Reading a nanobody interface, swap by swap

Our target is a carrier domain-containing protein from Amycolatopsis, possibly just one domain of it: MTVYERVEAMLTKAFGVEPEAISREATFDEMDLDSLAQVEFSEVLSEAFGFDLDSEEFVKLENLGELIDMLERQEARA

Our starting binder is this nanobody: QVQLVETGGGLVQPGGSLRLSCTASGFTFSKNWMTWYRQAPGKQRELVAVIEPDGVTTNYTDSVRGRFTISRDNTKNMVYLQMNSLKPEDTAVYYCNVLLSSSWGQGTQVTVSS

A model of the two together, with the target as the first chain:
């Protein structure tokens, strides 16, 4: 499965995000993910991908596409 | 290395208050989200509160909203949790952390019992 497909499944299954709200351009706010949800999401991501995400990089992400690109880069380096 | 030291826990009666402190090092404290978690015996660690670098943007889990206040001092690399109106269900080991860190301190025990 692609990184995008894996992350989309997490958002829908664990966080209740409507599929229609998910796109590379979607911001976390547009997906109704507040700061608590973002912390929980970051933990789920770290566990699923098997590496620690850099917190400074995570908080600078503007949208889902940037997250996907970051995860793809880190996974390719593994 | 991320290092976190929690202090301020203790035994308190229901309705009482405690102030927890956390000293943090090994990362750029002033640019990071800081968190408090708690873990009751036999339960998973749960997120309690988060505070952003600005020191004013905060959020709380519903069970503590209105009773707990997270704060930070970026000049001292410290984060705090003021716990008021404590209940027996708040009994847990409390941990602070920085966003996305897998390193944990020893925690500080909070026991609410009459």
């Amino acid at each position: 499965m692609t990184v995008y497909e894996r992350v989309e499944a997490m958002l829908t299954k664990a966080f209740g995000v409507e599929p229609e709200a998910i796109s590379r351009e979607a911001t976390f706010d547009e997906m109704d993910l507040d700061s608590l949800a973002q912390v929980e999401f970051s933990e789920v991501l770290s566990e699923a991908f098997g590496f620690d995400l850099d917190s400074e990089e995570f908080v600078k992400l503007e949208n889902l596409g940037e997250l996907i690109d970051m995860l793809e880069r880190q996974e390719a380096r593994a | 290395q991320v290092q976190l030291v929690e202090t301020g826990g203790g035994l308190v009666q229901p309705g009482g208050s405690l102030r927890l402190s956390c000293t943090a090092s090994g990362f750029t404290f002033s640019k990071n989200w800081m968190t408090w978690y708690r873990q009751a015996p036999g339960k998973q660690r749960e997120l309690v509160a988060v505070i952003e670098p600005d020191g004013v943007t905060t959020n709380y889990t519903d069970s503590v909203r209105g009773r707990f206040t997270i704060s930070r001092d970026n000049t001292k690399n410290m984060v705090y949790l003021q716990m008021n109106s404590l209940k027996p269900e708040d009994t847990a080991v409390y941990y602070c952390n920085v966003l996305l860190s897998s390193s944990w301190g020893q925690g500080t025990q909070v026991t609410v019992s009459s």

The site is a mostly helical surface of the target. Leu36, Val39, Phe58 and Val59 supply nonpolar side chains, Ser35, Ser42 and Ser55 supply hydroxyls, and among them lie the acidic Asp34, Glu43, Asp52 and Glu56. We number each chain sequentially, without an antibody numbering scheme. Nothing here has been tested at the bench; the structures and all effects on binding are a model's predictions. Each design is compared with the best so far, which we call the parent, and swaps always refer to the binder.

We begin in CDR1 with Asn32Leu/Trp33Tyr. Asn32 hydrogen bonds to the target's Ser55, while Trp33 lies across its Ser35, Gln38, Val39 and Val59. This design is predicted to bind more weakly. Leucine rests against Ser55, Glu56 and Val59, and the backbone of binder Leu99 finds a hydrogen bond to Ser55, but tyrosine reaches only Ser35. The smaller ring may cover too little, though either swap could be responsible.

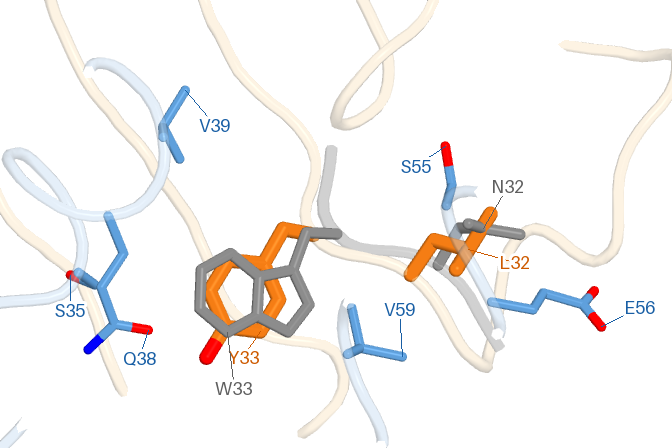
Asn32Leu/Trp33Tyr near target Ser35, Val39, Ser55 and Val59, with old side chains gray, new ones orange and target residues blue. The close-ups each come from a single predicted structure, whose polar contacts are dashed; the text follows the consensus of the predictions, so the two can differ.

Next comes Thr28Pro/Val50Ala/Leu99Phe. Thr28 grazes the target's Glu56, Val50 in CDR2 sits on its Ser35, Leu36 and Val39, and Leu99 in CDR3 meets its Val39, Ser55 and Phe58. The result is a large predicted loss. The model cannot place this binder with confidence, so we have no new contacts to read. A gap under alanine, crowding by phenylalanine and a loop constrained by proline are all plausible causes.

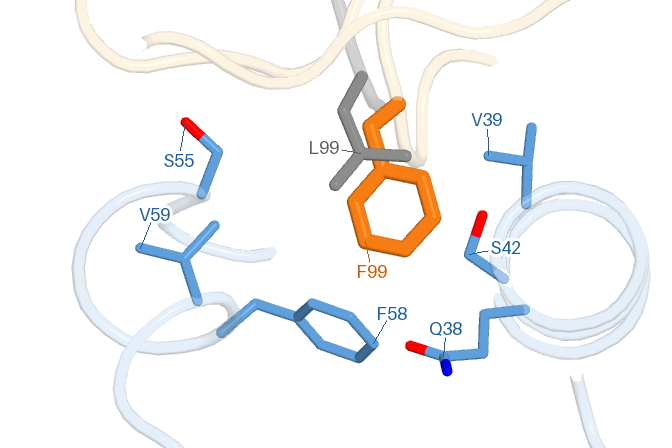
Leu99Phe beside target Val39, Ser55 and Phe58.

Now take Thr28Arg/Lys31His/Leu99Ile. Thr28 and Leu99 start as before, and Lys31 has no lasting contact with the target. This combination is predicted to strengthen binding, and it becomes the parent. Arginine forms a salt bridge with the target's Glu56, histidine brushes its Val59, and isoleucine keeps leucine's partners. The charge pair is a tempting explanation, but isoleucine's different branching could matter too, and we cannot divide the credit.

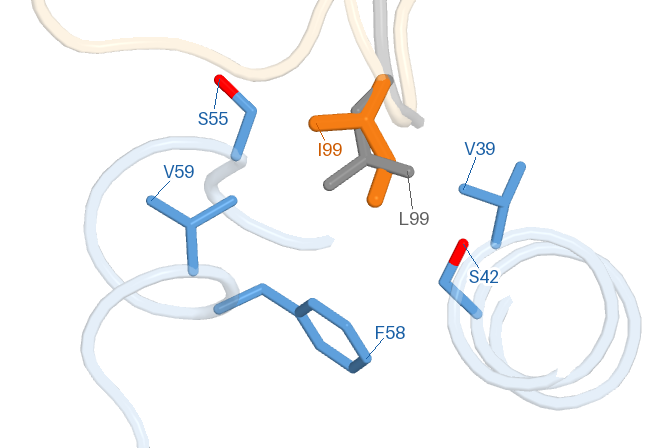
Leu99Ile among target Val39, Ser55, Phe58 and Val59.

Trp33Ser changes only the residue that spans the target's Ser35, Gln38, Val39 and Val59. By the model, this design is far less likely to bind. No reliable arrangement of the complex emerges. Serine has almost none of the indole ring's surface, so we can infer that this broad cover helps hold the interface together.

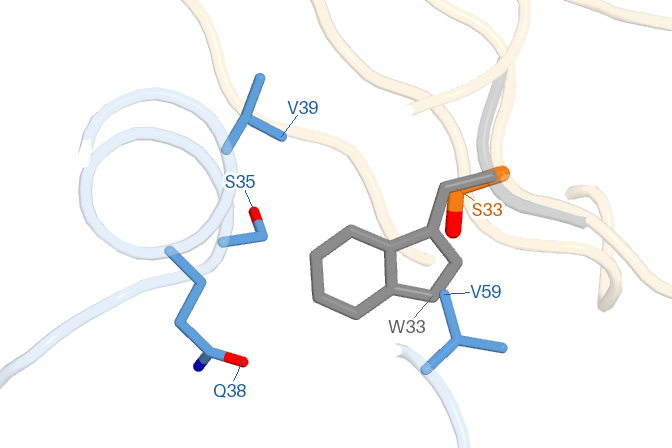
Trp33Ser laid onto the parent's pose, with target Ser35, Gln38, Val39 and Val59.

In Pro53Thr/Ser102Lys, neither original residue touches the target consistently in the parent, although Ser102 hydrogen bonds to the target's Asp52 in the starting design. The pair is predicted to bind much more tightly, and we carry both swaps forward. Lysine makes a salt bridge with Asp52, while threonine stays out of contact. In CDR2, the binder's Glu52 settles against target Ser35, and its Asn59 trades a hydrogen bond to target Asp34 for packing. A positive charge suits this acidic edge, but replacing proline may also let CDR2 adjust.

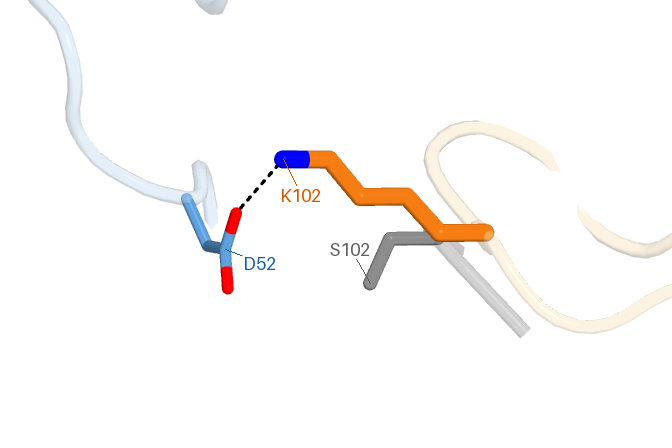
Ser102Lys and target Asp52.

With Asn32Phe we return to the binder residue that hydrogen bonds to the target's Ser55. This swap is predicted to be very harmful. The binder's placement becomes uncertain. Phenylalanine is both much larger and unable to make that bond, and a rigid ring probably fits poorly beside the target's polar Ser55 and Glu56.

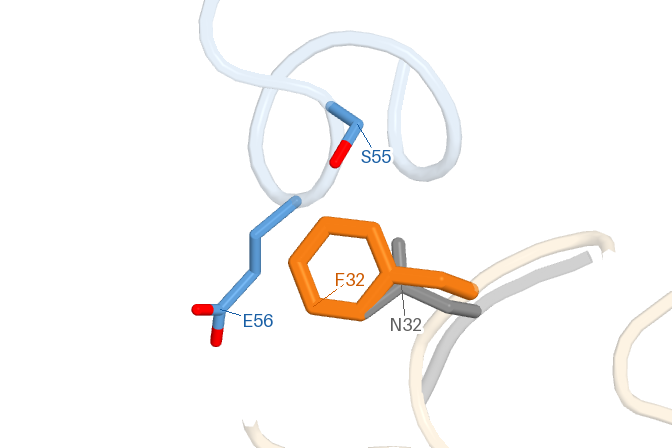
Asn32Phe next to target Ser55 and Glu56.

Thr35Trp alters a small binder residue that leans on the target's Val39. Here we get a steep predicted loss, with no trustworthy structure for the complex. Position 35 lies between the binder's other contacts with Val39, so there is probably no room for an indole. Extra nonpolar surface is useful only where it fits.

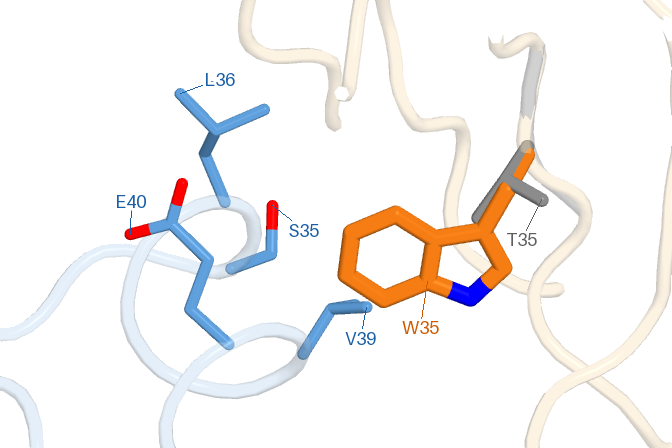
Thr35Trp superimposed on the parent's pose, near target Leu36, Val39 and Glu40.

Consider Val50Ser/Val98Leu/Leu100Val. Val50 covers the target's Ser35, Leu36 and Val39, Val98 just reaches its Ser55, and Leu100 nestles among its Ser42, Leu53, Ser55 and Phe58. Together the swaps are predicted to weaken binding greatly, and the model settles on no convincing complex. Two well-packed side chains shrink at once, one also turning polar. That may be enough, though we cannot exclude an effect of the larger residue at 98.

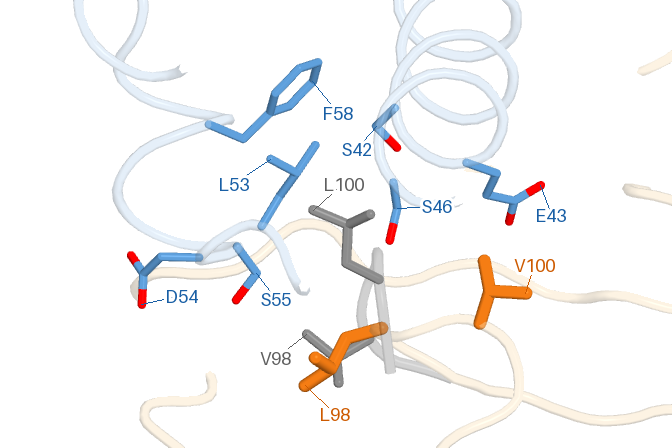
Val98Leu and Leu100Val laid onto the parent's pose, facing target Ser42, Leu53, Ser55 and Phe58.

Asn32Thr again replaces the hydrogen bond partner of the target's Ser55. This swap is predicted to be harmless, with no real gain, so the parent stays. Threonine makes only glancing contact with Ser55, Glu56 and Val59. The hydrogen bond therefore seems dispensable, at least with a small polar replacement, which points to bulk or nonpolar character as phenylalanine's problem.

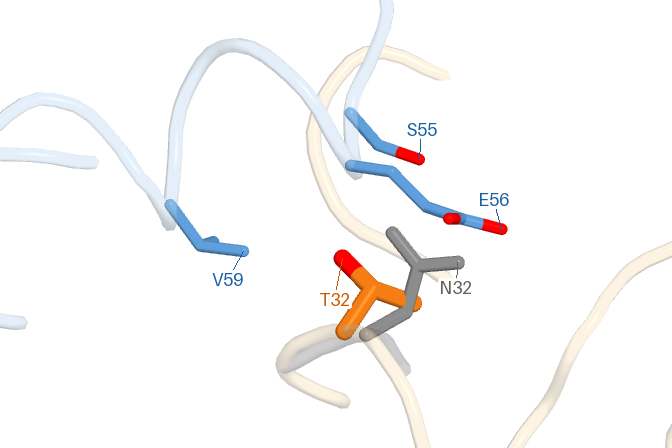
Asn32Thr near target Ser55, Glu56 and Val59.

Thr58Ala falls in CDR2, at a residue with no persistent target contact. The design is predicted to bind more tightly and becomes the parent. Alanine does not reach the target either, and the binder's Thr35 loses its packing on target Val39. The contacts do not explain this result.

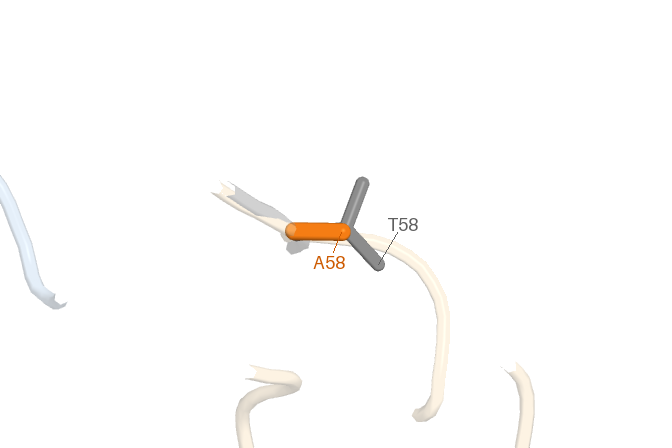
Thr58Ala, with no target residue close enough to be drawn.

Then we have Val50Lys, at the binder residue seated on the target's Ser35, Leu36 and Val39. It is predicted to bind far more weakly, and no dependable pose is found. Although the target is acidic, this particular patch is largely nonpolar. A long, charged side chain would probably be buried here without a partner.

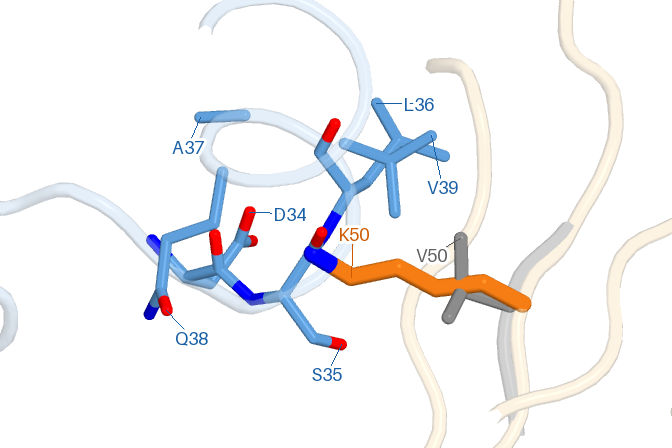
Val50Lys overlaid on the parent's pose, with target Asp34, Ser35, Leu36 and Val39.

The next design is Asn32His/Trp33Val. In this parent, Asn32 hydrogen bonds to the target's Ser55 and to the backbone of its Glu56, and Trp33 retains its broad footprint around Val39. The predicted loss is severe, and the binder has no well-defined position. Valine is nonpolar but covers little, which fits a need for size at 33. Histidine also puts a ring at 32, so either swap may contribute.

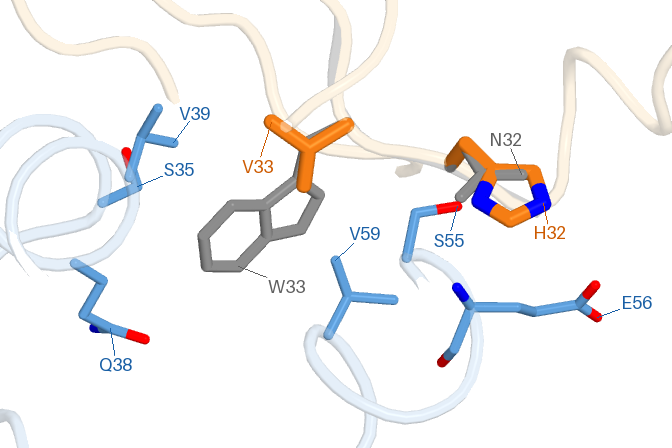
Asn32His/Trp33Val set on the parent's pose, beside target Ser35, Val39, Ser55 and Val59.

Trp33Glu/Ile99Gln changes two binder residues that share the target's Val39 and Val59, with Ile99 also touching its Ser55. The model makes this design much less likely to bind. Again the complex is too uncertain to inspect. Both replacements are polar, and glutamate adds negative charge near an acidic target, so the likely cost is the nonpolar cover over those valines.

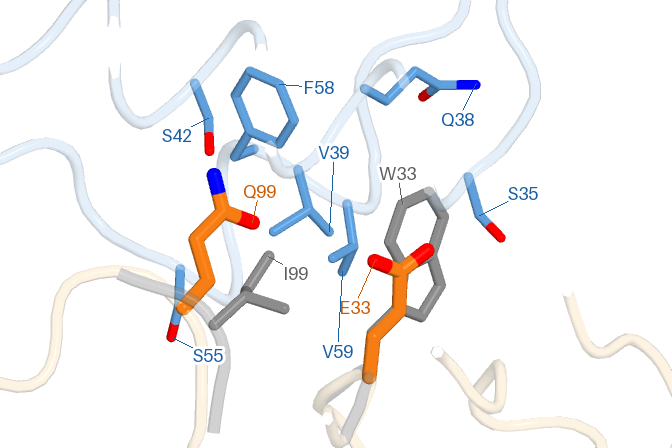
Trp33Glu/Ile99Gln laid onto the parent's pose, around target Val39, Ser55, Phe58 and Val59.

Arg28Asn replaces the binder residue that packs against the target's Glu56 and forms a salt bridge with it. Predicted binding is essentially unchanged, and we keep the parent. Asparagine only skims Glu56. The bridge thus appears to be worth little, perhaps because water competes for it, and the earlier predicted gain may owe more to His31 or Ile99.

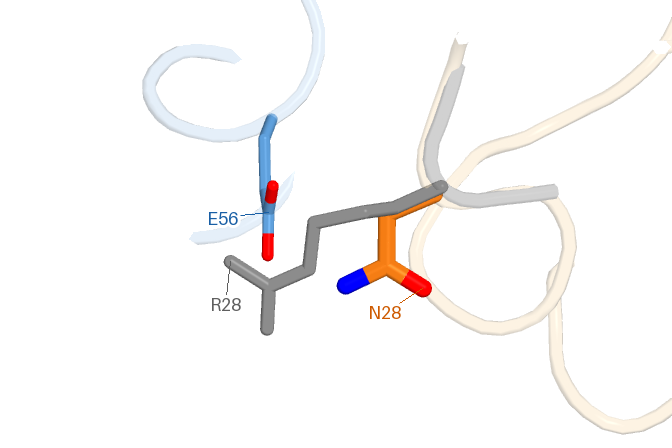
Arg28Asn and target Glu56.

We turn to Arg28Gln/Asn32Gly/Ile99Val. Arg28 pairs with the target's Glu56, Asn32 bonds to its Ser55 and Glu56 backbone, and Ile99 contacts its Val39, Ser55 and Val59. The set is predicted to be harmful. Glutamine hardly meets Glu56, glycine loses steady contact, and valine no longer reaches Val59. A new hydrogen bond from valine's backbone to Ser55, and binder Thr35 returning to target Val39, do not compensate. Since position 28 tolerates asparagine, suspicion falls on glycine's flexibility or valine's shorter reach.

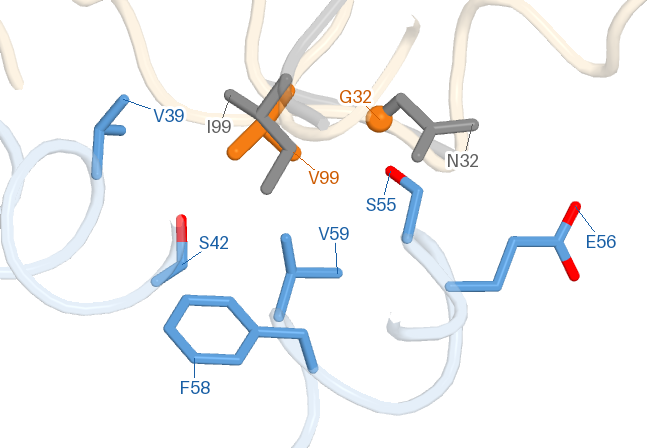
Asn32Gly and Ile99Val near target Val39, Ser55, Glu56 and Val59.

In Val50Ala/Leu100Phe, the old valine rests on the target's Ser35, Leu36 and Val39, and the old leucine on its Ser42, Leu53, Ser55 and Phe58. These swaps are predicted to weaken binding sharply. Alanine retains only a faint touch on Leu36 and Val39, while phenylalanine picks up target Asp52 and loses Ser55. Binder Asn32 also loses its bond to the Glu56 backbone, and binder Ile99 leaves Val59. A hollow at one end and extra bulk at the other may disturb the whole fit.

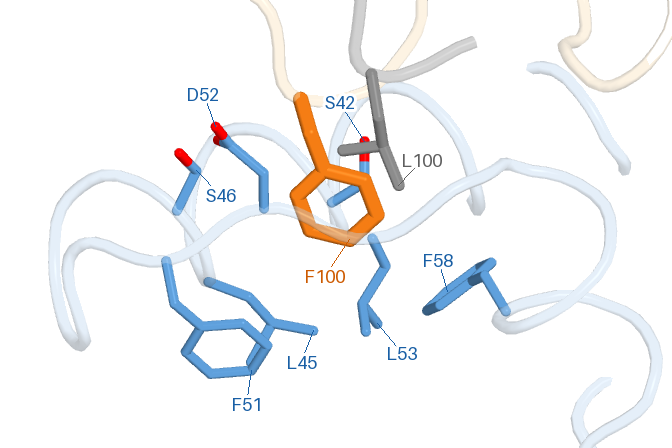
Leu100Phe among target Ser42, Asp52, Leu53 and Phe58.

Now consider Asn59Asp/Leu100Ile. The binder's Asn59 lies against target Asp34 and hydrogen bonds to target Ser35, and Leu100 occupies the same pocket as before. This design is predicted to bind more weakly. Isoleucine keeps leucine's partners, and binder Thr35 regains target Val39. Aspartate bonds to both the side chain and backbone of Ser35, but brings its negative charge close to Asp34. Repulsion is the likely cost, although isoleucine's shape may contribute.

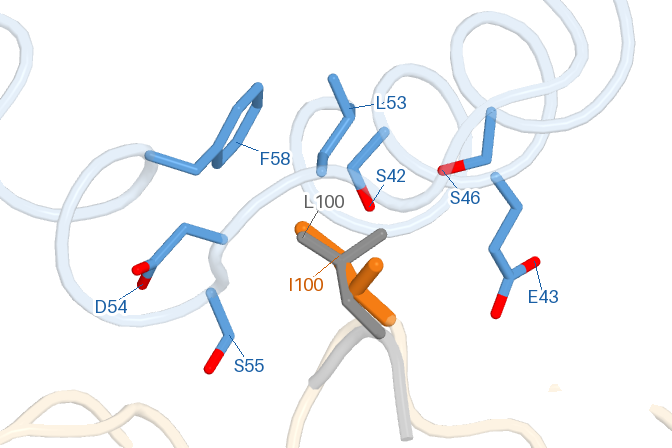
Leu100Ile beside target Ser42, Leu53, Ser55 and Phe58.

The best design overall carries Thr28Arg/Lys31His/Pro53Thr/Thr58Ala/Leu99Ile/Ser102Lys. It is predicted to bind far more tightly than the start, with a confidently modelled interface, and its sequence is: QVQLVETGGGLVQPGGSLRLSCTASGFRFSHNWMTWYRQAPGKQRELVAVIETDGVTANYTDSVRGRFTISRDNTKNMVYLQMNSLKPEDTAVYYCNVILSKSWGQGTQVTVSS

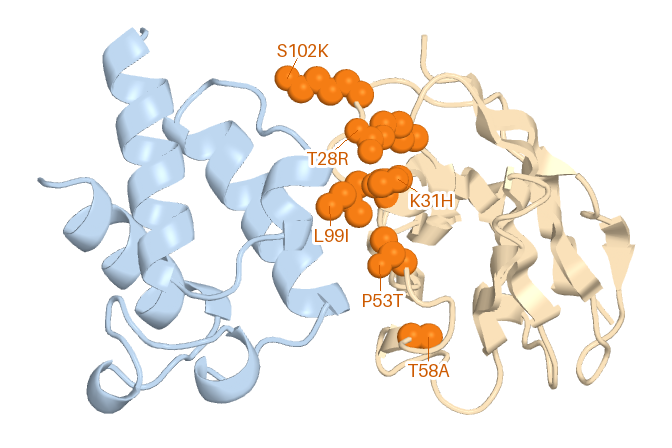
The final complex, with the target pale blue, the binder pale orange and side chains that differ from the start as orange spheres.

So what does this target want? The predictions favor close nonpolar cover over its Leu36, Val39, Phe58 and Val59. On the binder, that means a broad tryptophan at 33, a compact valine at 50, isoleucine at 99 and leucine at 100. Framework Leu47 extends that cover and Tyr37 hydrogen bonds to target Glu43, though neither is varied here.

Around that center, the predictions favor a small polar residue at binder position 32 and neutral asparagine at 59. Lys102, paired with target Asp52, arrives with Thr53 in the large predicted gain. Binder His31 and Arg28 both meet target Glu56, though the arginine is replaceable, and Ala58 is favored without touching the target. The predictions argue against shrinking the central side chains or making them polar or charged, against bulky rings at binder positions 32 and 35, and probably against an acid beside the target's Asp34.